# A nanobody on the DUF1330 domain protein: changes across the interface

## The target and its site

The target is a DUF1330 domain-containing protein from Pseudomonas, a member of a family named for a domain of unknown function.

Target sequence: MKLNVISEAHQPSPVSAVVLDGRVSQPMFGELDVRRLQLSPAVDGQPGVQVTGVKQDLARWAEVQGPTMLVAFQFQAPDASDNADALARYVADREPALTRHGGRVVISAVTERGEQWSFDGFEIIEFPSADTVGQLMQDPDYRNRTAASSAVFGGAFAMAPIQAA

The binder is a nanobody of 122 residues, numbered straight along its chain rather than by an antibody scheme.

Starting binder sequence: QVQLQESGGGSVQPGGSLTLSCAASGYLGDLYMVGWFRQAPGKENEGVAAILILFGATTYADSVKGRFTISRDNAKDTVYLRMNSLKPEDTAIYYCASPSINFYNEEGWKYWGQGTQVTVSS

Structure prediction before any mutation:
């Protein structure tokens, strides 16, 4: 898949066959100069950021009704051959707590950095309410289960609301 | 109930350094984020820096990037703000704070310390 990144400094040509189209709000943590994200199937010669999904349920994007969070991140020691495995381990460790709090993954993916996208990956997660994000982050079981695998997030990190466009 | 207490404020000449501490009553790990804010006389409260406790990720206001460093020591239940290359414009009461569980939508930063004065004067 390809990620089309739209910001104030970069407004690429429209793409067709978009499977996810999200409007990004002001970050609640970190720096993220992104106004809109679009995911599409990769086609020959199509520009955009290379995306490799670790966990995804993109059909849910059209049915999202709760608060939805974009998380963009850099790994502390990125290795492209290992990035997907590192994210997959964190996602698996987090899954019991996320499910208990009613969170649902739309996508967790690794990406390649470029001029318009400085991150090694991103997630889009729907929650039942705004309270749920804080509740998950403060859950001792969540923190204990992810203590080792969350160490991968040692670089830049940003969190922002995202809504269907 | 979480209580936050700042310390380490004082007077320093321009170009000097100070390190502020924010001690949390109970486990620091029970907080998902800690931020530093400042309020100069006659000015609005402004965010300075923040840290996500689980991930160690940090963010800074543009006015302090490269000069200030936020960090955590979970064993001591303390968050630090190391301030270098201080300017008269950095003179303010500095507060540490932690958001409520529903910070995302409504209440913002709920738990606040009482503040510590930083004065930078020539």
């Amino acid at each position: 898949m390809k990620l089309n990144v739209i910001s104030e400094a970069h407004q690429p040509s429209p793409v067709s066959a978009v499977v996810l189209d999200g409007r990004v709000s002001q970050p609640m943590f970190g720096e993220l100069d992104v106004r809109r994200l679009q995911l599409s199937p990769a086609v020959d010669g199509q520009p955009g950021v290379q995306v490799t999904g670790v966990k995804q349920d993109l059909a849910r994007w059209a049915e999202v009704q709760g608060p939805t969070m974009l998380v963009a991140f850099q790994f502390q020691a990125p290795d492209a051959s290992d990035n997907a495995d590192a994210l997959a381990r964190y996602v698996a460790d987090r899954e019991p707590a996320l499910t208990r709090h009613g969170g649902r993954v739309v996508i967790s993916a690794v990406t390649e950095r470029g001029e318009q996208w400085s991150f090694d990956g991103f997630e889009i997660i729907e929650f039942p309410s705004a309270d749920t994000v804080g509740q998950l982050m403060q859950d001792p079981d969540y923190r204990n289960r992810t203590a080792a695998s969350s160490a991968v997030f040692g670089g830049a990190f940003a969190m922002a609301p995202i809504q269907a466009a | 109930q979480v209580q936050l207490q700042e310390s380490g404020g004082g007077s320093v000449q321009p170009g000097g350094s100070l390190t502020l501490s924010c001690a949390a009553s109970g486990y620091l790990g029970d907080l998902y984020m800690v931020g530093w804010f400042r309020q100069a006389p006659g000015k609005e409260n402004e965010g300075v820096a923040a840290i996500l406790i689980l991930f160690g990720a940090t963010t800074y206001a543009d006015s302090v990037k490269g000069r200030f460093t936020i960090s955590r020591d979970n064993a001591k239940d303390t968050v630090y703000l190391r301030m270098n290359s201080l300017k008269p414009e950095d003179t303010a009461i500095y507060y540490c704070a932690s958001p409520s569980i529903n910070f995302y939508n409504e209440e913002g930063w709920k738990y606040w310390g009482q503040g510590t004065q930083v004065t930078v004067s020539s």

The site on the target combines a loop at P27, M28, F29, G30 and E31, helix residues including V133, M137, Q138, Y142, R143 and S150, and a strand patch around F157 and M159. In the starting model, the binder's CDR1 faces M137, Q138 and R143. Its CDR2 reaches F29, F157 and the helix residues near S150, while its CDR3 covers M28 and its surroundings. Just outside CDR2, K65 forms a salt bridge with target E31.

Every structure and every effect described here is the output of a prediction model, and none has been tested at the bench. Each design starts from the parent sequence, meaning the best one so far.

## CDR1 and the M137 helix

The first design combines Y32S + F55E + N102E. In the parent sequence, Y32 in CDR1 lies against target M137 and Q138. F55 in CDR2 fills a pocket lined by Y90, M137, S150, F153 and F157, and N102 in CDR3 sits beside D131. Owing to Y32S + F55E + N102E, the complex is predicted to weaken, so the parent sequence stays. The model gives no reliable placement for the new side chains. A likely factor is the negative charge that F55E brings to a largely aromatic pocket, though the three changes cannot be separated.

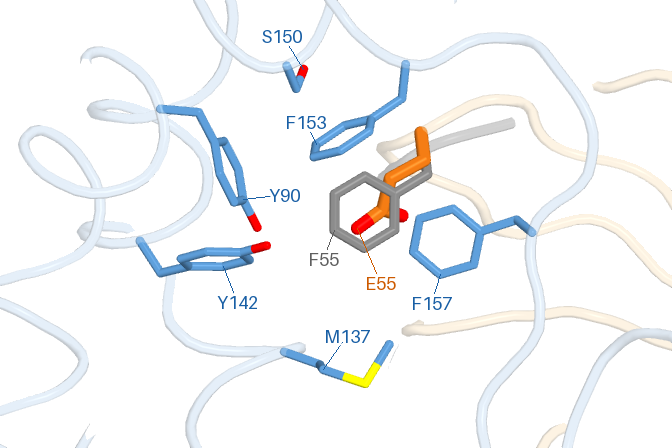
F55E beside target residues Y90, M137, S150, F153 and F157, with the old side chain in gray, the new one in orange and the target in blue. Here and below, any dashes link polar atoms that lie close in one sampled model; only those that persist from model to model count as bonds in the text.

The next design changes only CDR1, with Y32F. The tyrosine again starts against M137 and Q138. The sequence containing Y32F is predicted to bind the target more tightly, and it becomes the parent sequence. F32 keeps both neighbours. The probable reason is that phenylalanine lacks tyrosine's polar hydroxyl and so suits the nonpolar side chain of M137 better.

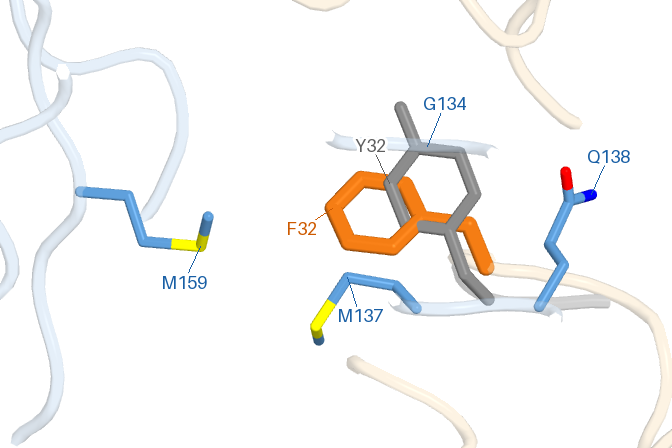
Y32F beside target residues G134, M137, Q138 and M159.

## The start of CDR3 and the edge of CDR1

P99D sits at the start of CDR3, where the proline makes no steady contact with the target. Entry P99D — predicted effect: strongly favorable for binding. The change is carried forward. D99 now hydrogen-bonds to target Q138 and rests against it, which a proline side chain cannot do, and this new polar contact probably accounts for part of the gain. Neighbours shift too: I101 gains M28 and V133, and L54 trades R143 for S150.

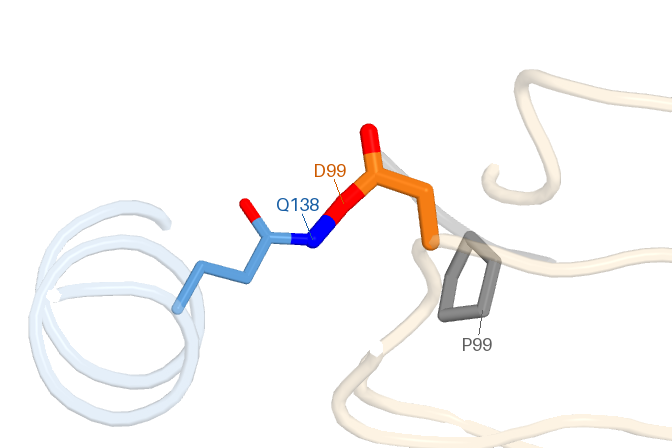
P99D near target residue Q138, with the old binder laid onto the new pose.

G29S is in CDR1, where the backbone of G29 hydrogen-bonds to target R143. Owing to G29S, the complex is expected to stay about as strong as before, and the parent sequence keeps its glycine. S29 makes the same backbone hydrogen bond, although the neighbouring D30 no longer rests against R143. Because the bond comes from the binder's backbone, a small change of side chain plausibly matters little.

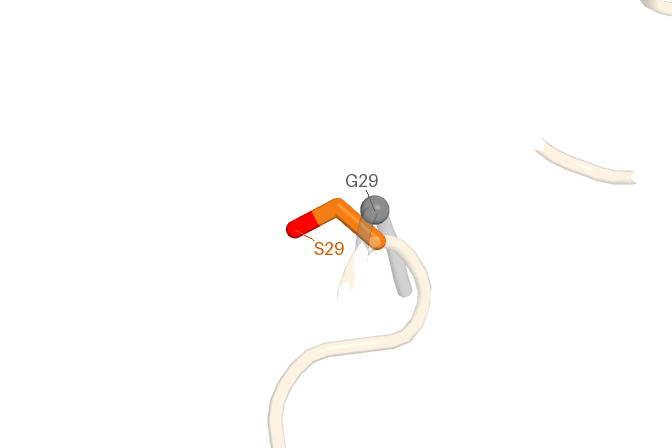
G29S in CDR1, with no target residue close enough to be drawn.

## Across the three loops

The next design joins one change from each loop: F32W + L52W + F103K. In the parent sequence F32 now touches M137 and M159, L52 in CDR2 sits between F29 and F157, and the backbone of F103 in CDR3 pairs with the backbone of M28. The sequence containing F32W + L52W + F103K is predicted to bind the target far more loosely, and the parent sequence stands. No new contact can be read with confidence. Tryptophan is larger than either residue it replaces, so crowding is one possible cause, but the design does not show which change does the damage.

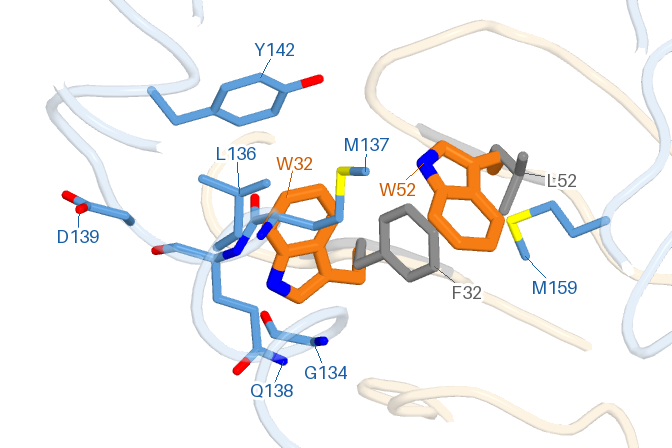
F32W and L52W near target residues M137, Q138, Y142 and M159, with the variant laid onto the earlier design's pose.

G29T returns to the CDR1 glycine and its backbone hydrogen bond to R143. Entry G29T — predicted effect: neutral for binding. The parent sequence is kept. T29 preserves the backbone bond, and D30 again loses its contact with R143. As with serine, the side chain here seems to have little influence.

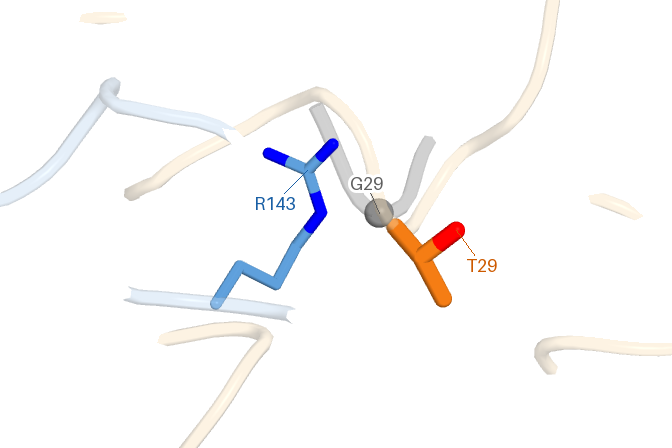
G29T near target residue R143.

L52Y + A57Q + D99T touches CDR2 twice and CDR3 once. L52 and A57 both lie against target F29 and F157, while D99 holds its hydrogen bond to Q138. Owing to L52Y + A57Q + D99T, the complex is predicted to weaken greatly, and the parent sequence does not change. The new side chains have no dependable placement. Tyrosine and glutamine both bring polar groups to a patch made of two phenylalanines, which may contribute, but the loss cannot be assigned to any one position.

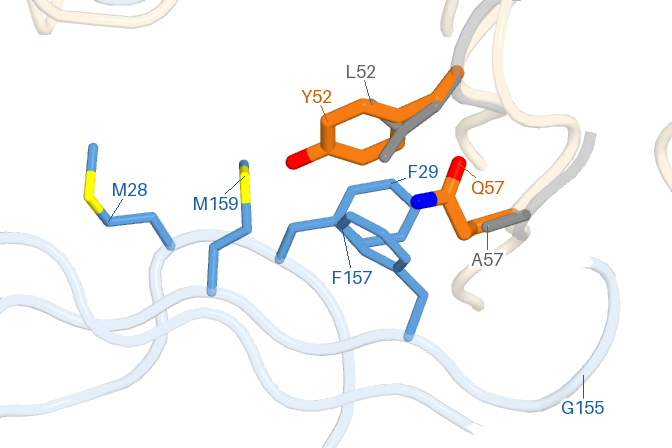
L52Y and A57Q near target residues F29, F157 and M159, with the variant laid onto the earlier design's pose.

## The tip of CDR2

L54N changes a leucine that rests against target Y142 and S150. The sequence containing L54N is predicted to bind the target far more loosely, so the leucine stays. N54 gains a hydrogen bond to N144 but gives up both old neighbours. G29, D30 and F55 also lose contacts. Asparagine is polar where leucine is greasy, and the single new bond apparently does not make up for the lost packing.

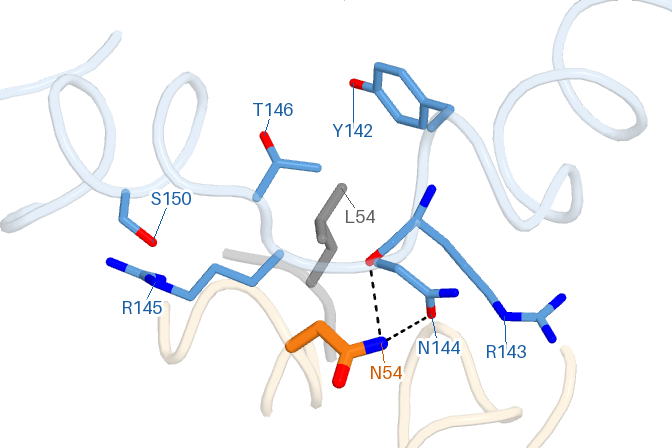
L54N near target residues Y142, R143, N144 and S150.

F55N changes the neighbouring residue, whose ring touches Y90, S150, F153 and F157. Entry F55N — predicted effect: unfavorable for binding. The parent sequence keeps F55. N55 has only faint contact with F153 and F157, and Y104 loses its hydrogen bond to the backbone of G30. A small polar side chain probably fills this aromatic pocket poorly.

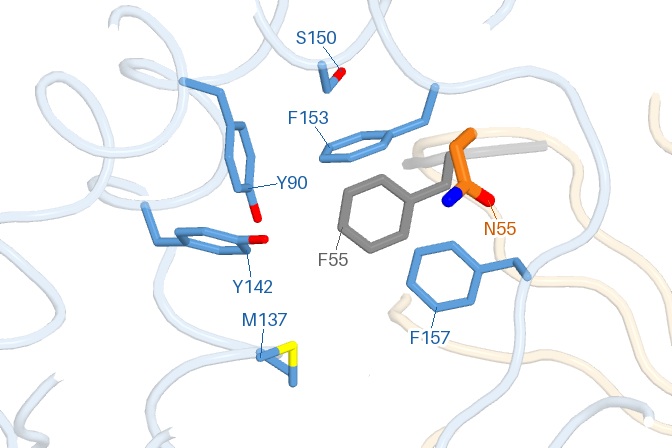
F55N near target residues Y90, S150, F153 and F157.

L54S goes back to the leucine beside Y142 and S150. Owing to L54S, the complex is predicted to weaken, and the parent sequence again stays. S54 only grazes R143 and S149, and F55 loses Y90. Serine is smaller and more polar than leucine, so lost nonpolar contact is the likely explanation.

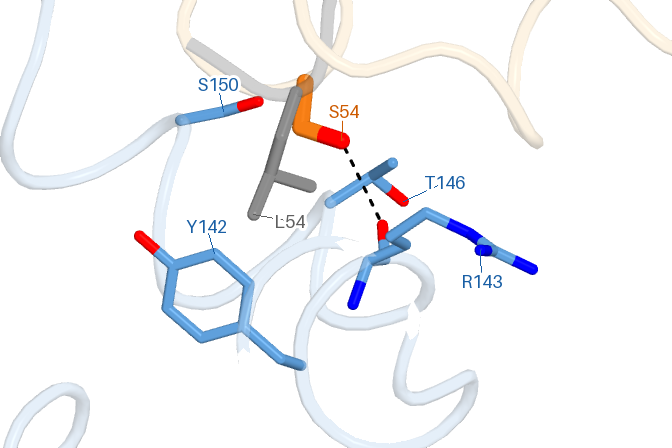
L54S near target residues Y142, R143 and S150.

## The CDR2 flank and the Q138 contact

G29S + T58D + D99E combines three positions. G29 bonds through its backbone to R143, T58 in CDR2 lies at the margin of F29, and D99 hydrogen-bonds to Q138. The sequence containing G29S + T58D + D99E is predicted to bind the target more tightly, and all three changes are carried forward. S29 and E99 keep the hydrogen bonds of the residues they replace, and D58 stays at the edge of F29. The listed contacts do not explain the gain. G29S is neutral when tried alone on an earlier parent sequence, which leaves T58D, D99E or the combination as candidates.

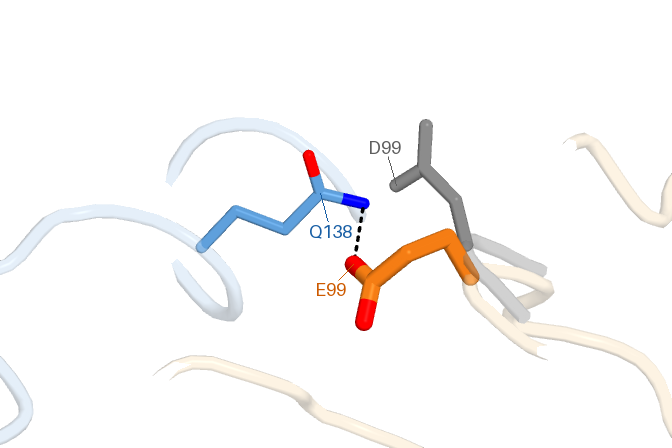
D99E near target residue Q138.

T59D + E99D + E106I follows. T59 touches F29 and hydrogen-bonds to the backbone of G30, E99 holds Q138, and E106 in CDR3 has no steady contact with the target. Entry T59D + E99D + E106I — predicted effect: favorable for binding. This becomes the parent sequence. D59 keeps F29 and the bond to G30, D99 stays on Q138 but now bonds through its backbone, and I106 still touches nothing steadily. These contacts give no clear reason for the gain, and none of the three changes can claim it.

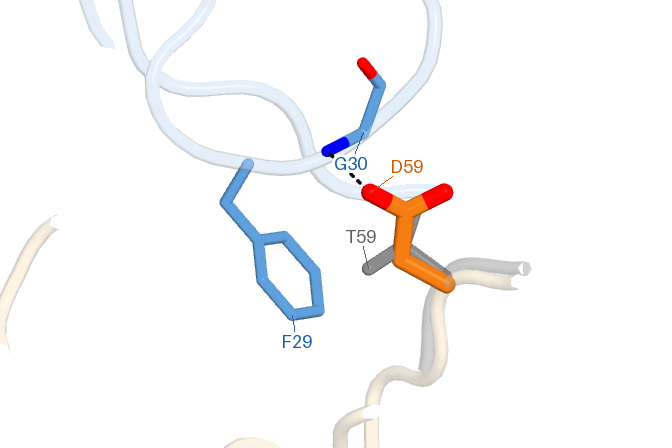
T59D near target residues F29 and G30.

## The P27–F29 loop

S29Y + A50F + Y104K affects all three loops. S29 bonds through its backbone to R143, A50 in CDR2 skims F29, and Y104 in CDR3 lies across P27, M28 and F29. Owing to S29Y + A50F + Y104K, the complex is predicted to weaken sharply, and the parent sequence remains. The new contacts are not reliably modelled. Y104K swaps an aromatic ring for a charged chain beside nonpolar residues, a plausible cost, yet the two bulky replacements may matter as much.

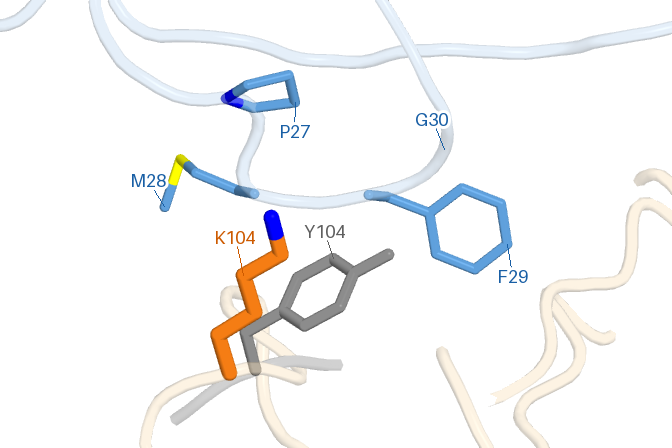
Y104K near target residues P27, M28, F29 and G30.

N102F changes a CDR3 residue that rests against M28. The sequence containing N102F is predicted to bind the target far more loosely, and N102 is retained. F102 actually gains a contact, touching A130 as well as M28. Meanwhile L54 and F55 lose S150, and D99 no longer lies against Q138. The larger ring probably fits only at the expense of these neighbours.

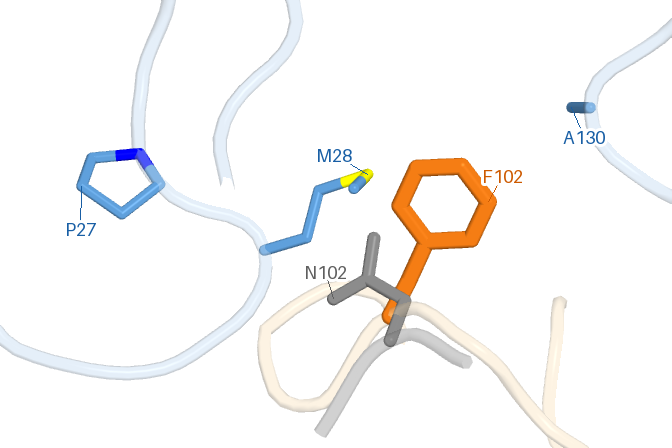
N102F near target residues P27, M28 and A130.

## The F29 and F157 patch

L52M + F55I + D99T returns to three contact positions. L52 touches F29 and F157, F55 sits among Y90, S150, F153 and F157, and D99 bonds through its backbone to Q138. Entry L52M + F55I + D99T — predicted effect: strongly unfavorable for binding. The parent sequence is unchanged. No new placement is dependable. Losing the aromatic ring at position 55 may contribute, but the changes arrive together and cannot be ranked.

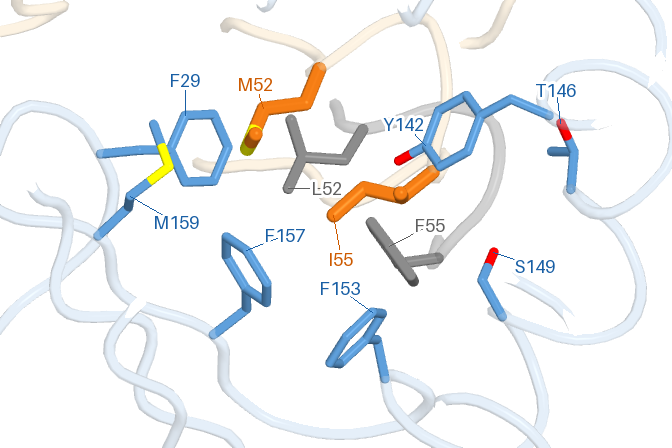
L52M and F55I near target residues F29, Y142, F153, F157 and M159.

## The final sequence

The best design overall is the one that brings in T59D + E99D + E106I. Relative to the start it carries G29S + Y32F + T58D + T59D + P99D + E106I, and it is predicted to bind far more tightly.

Final binder sequence: QVQLQESGGGSVQPGGSLTLSCAASGYLSDLFMVGWFRQAPGKENEGVAAILILFGADDYADSVKGRFTISRDNAKDTVYLRMNSLKPEDTAIYYCASDSINFYNIEGWKYWGQGTQVTVSS

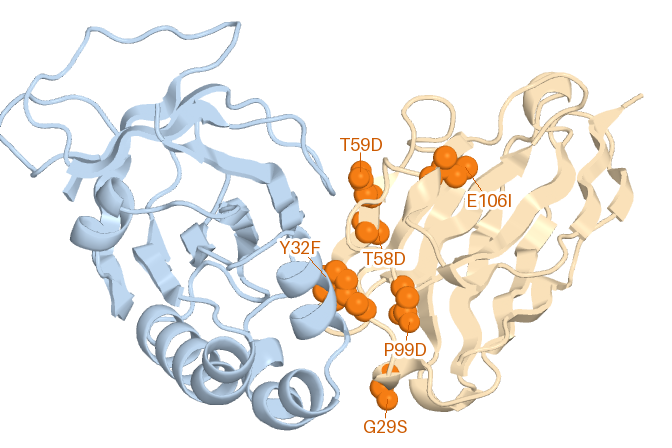
The whole final complex, with the target in pale blue, the binder in pale orange and the side chains that differ from the start as orange spheres.

## What this target wants from a binder

The predictions favor a nonpolar centre with a few well-placed polar contacts around it. The clearest evidence is at positions 54 and 55. Leucine at 54 suits Y142 and S150, and both polar replacements tried alone are predicted to cost binding. Phenylalanine at 55 suits the pocket of Y90, S150, F153 and F157, and asparagine alone does worse there. Glutamate and isoleucine appear only in losing combinations.

At position 32, phenylalanine is favored over tyrosine against M137. At position 99, an acid beside Q138 is strongly favored over proline. Aspartate and glutamate both appear in improving designs, while threonine appears only in losing combinations. Position 102 favors a modest side chain near M28, since phenylalanine alone is strongly disfavored.

Position 29 works mainly through its backbone: serine and threonine are neutral, and tyrosine is tested only in a losing combination. Keeping L52, A57 and Y104 against F29 and its neighbours is sensible, but their replacements are never tested alone. Acids at 58 and 59 accompany gains whose source remains unresolved, as does isoleucine at 106.

The changes to avoid first are polar residues at 54, asparagine at 55 and a large ring at 102.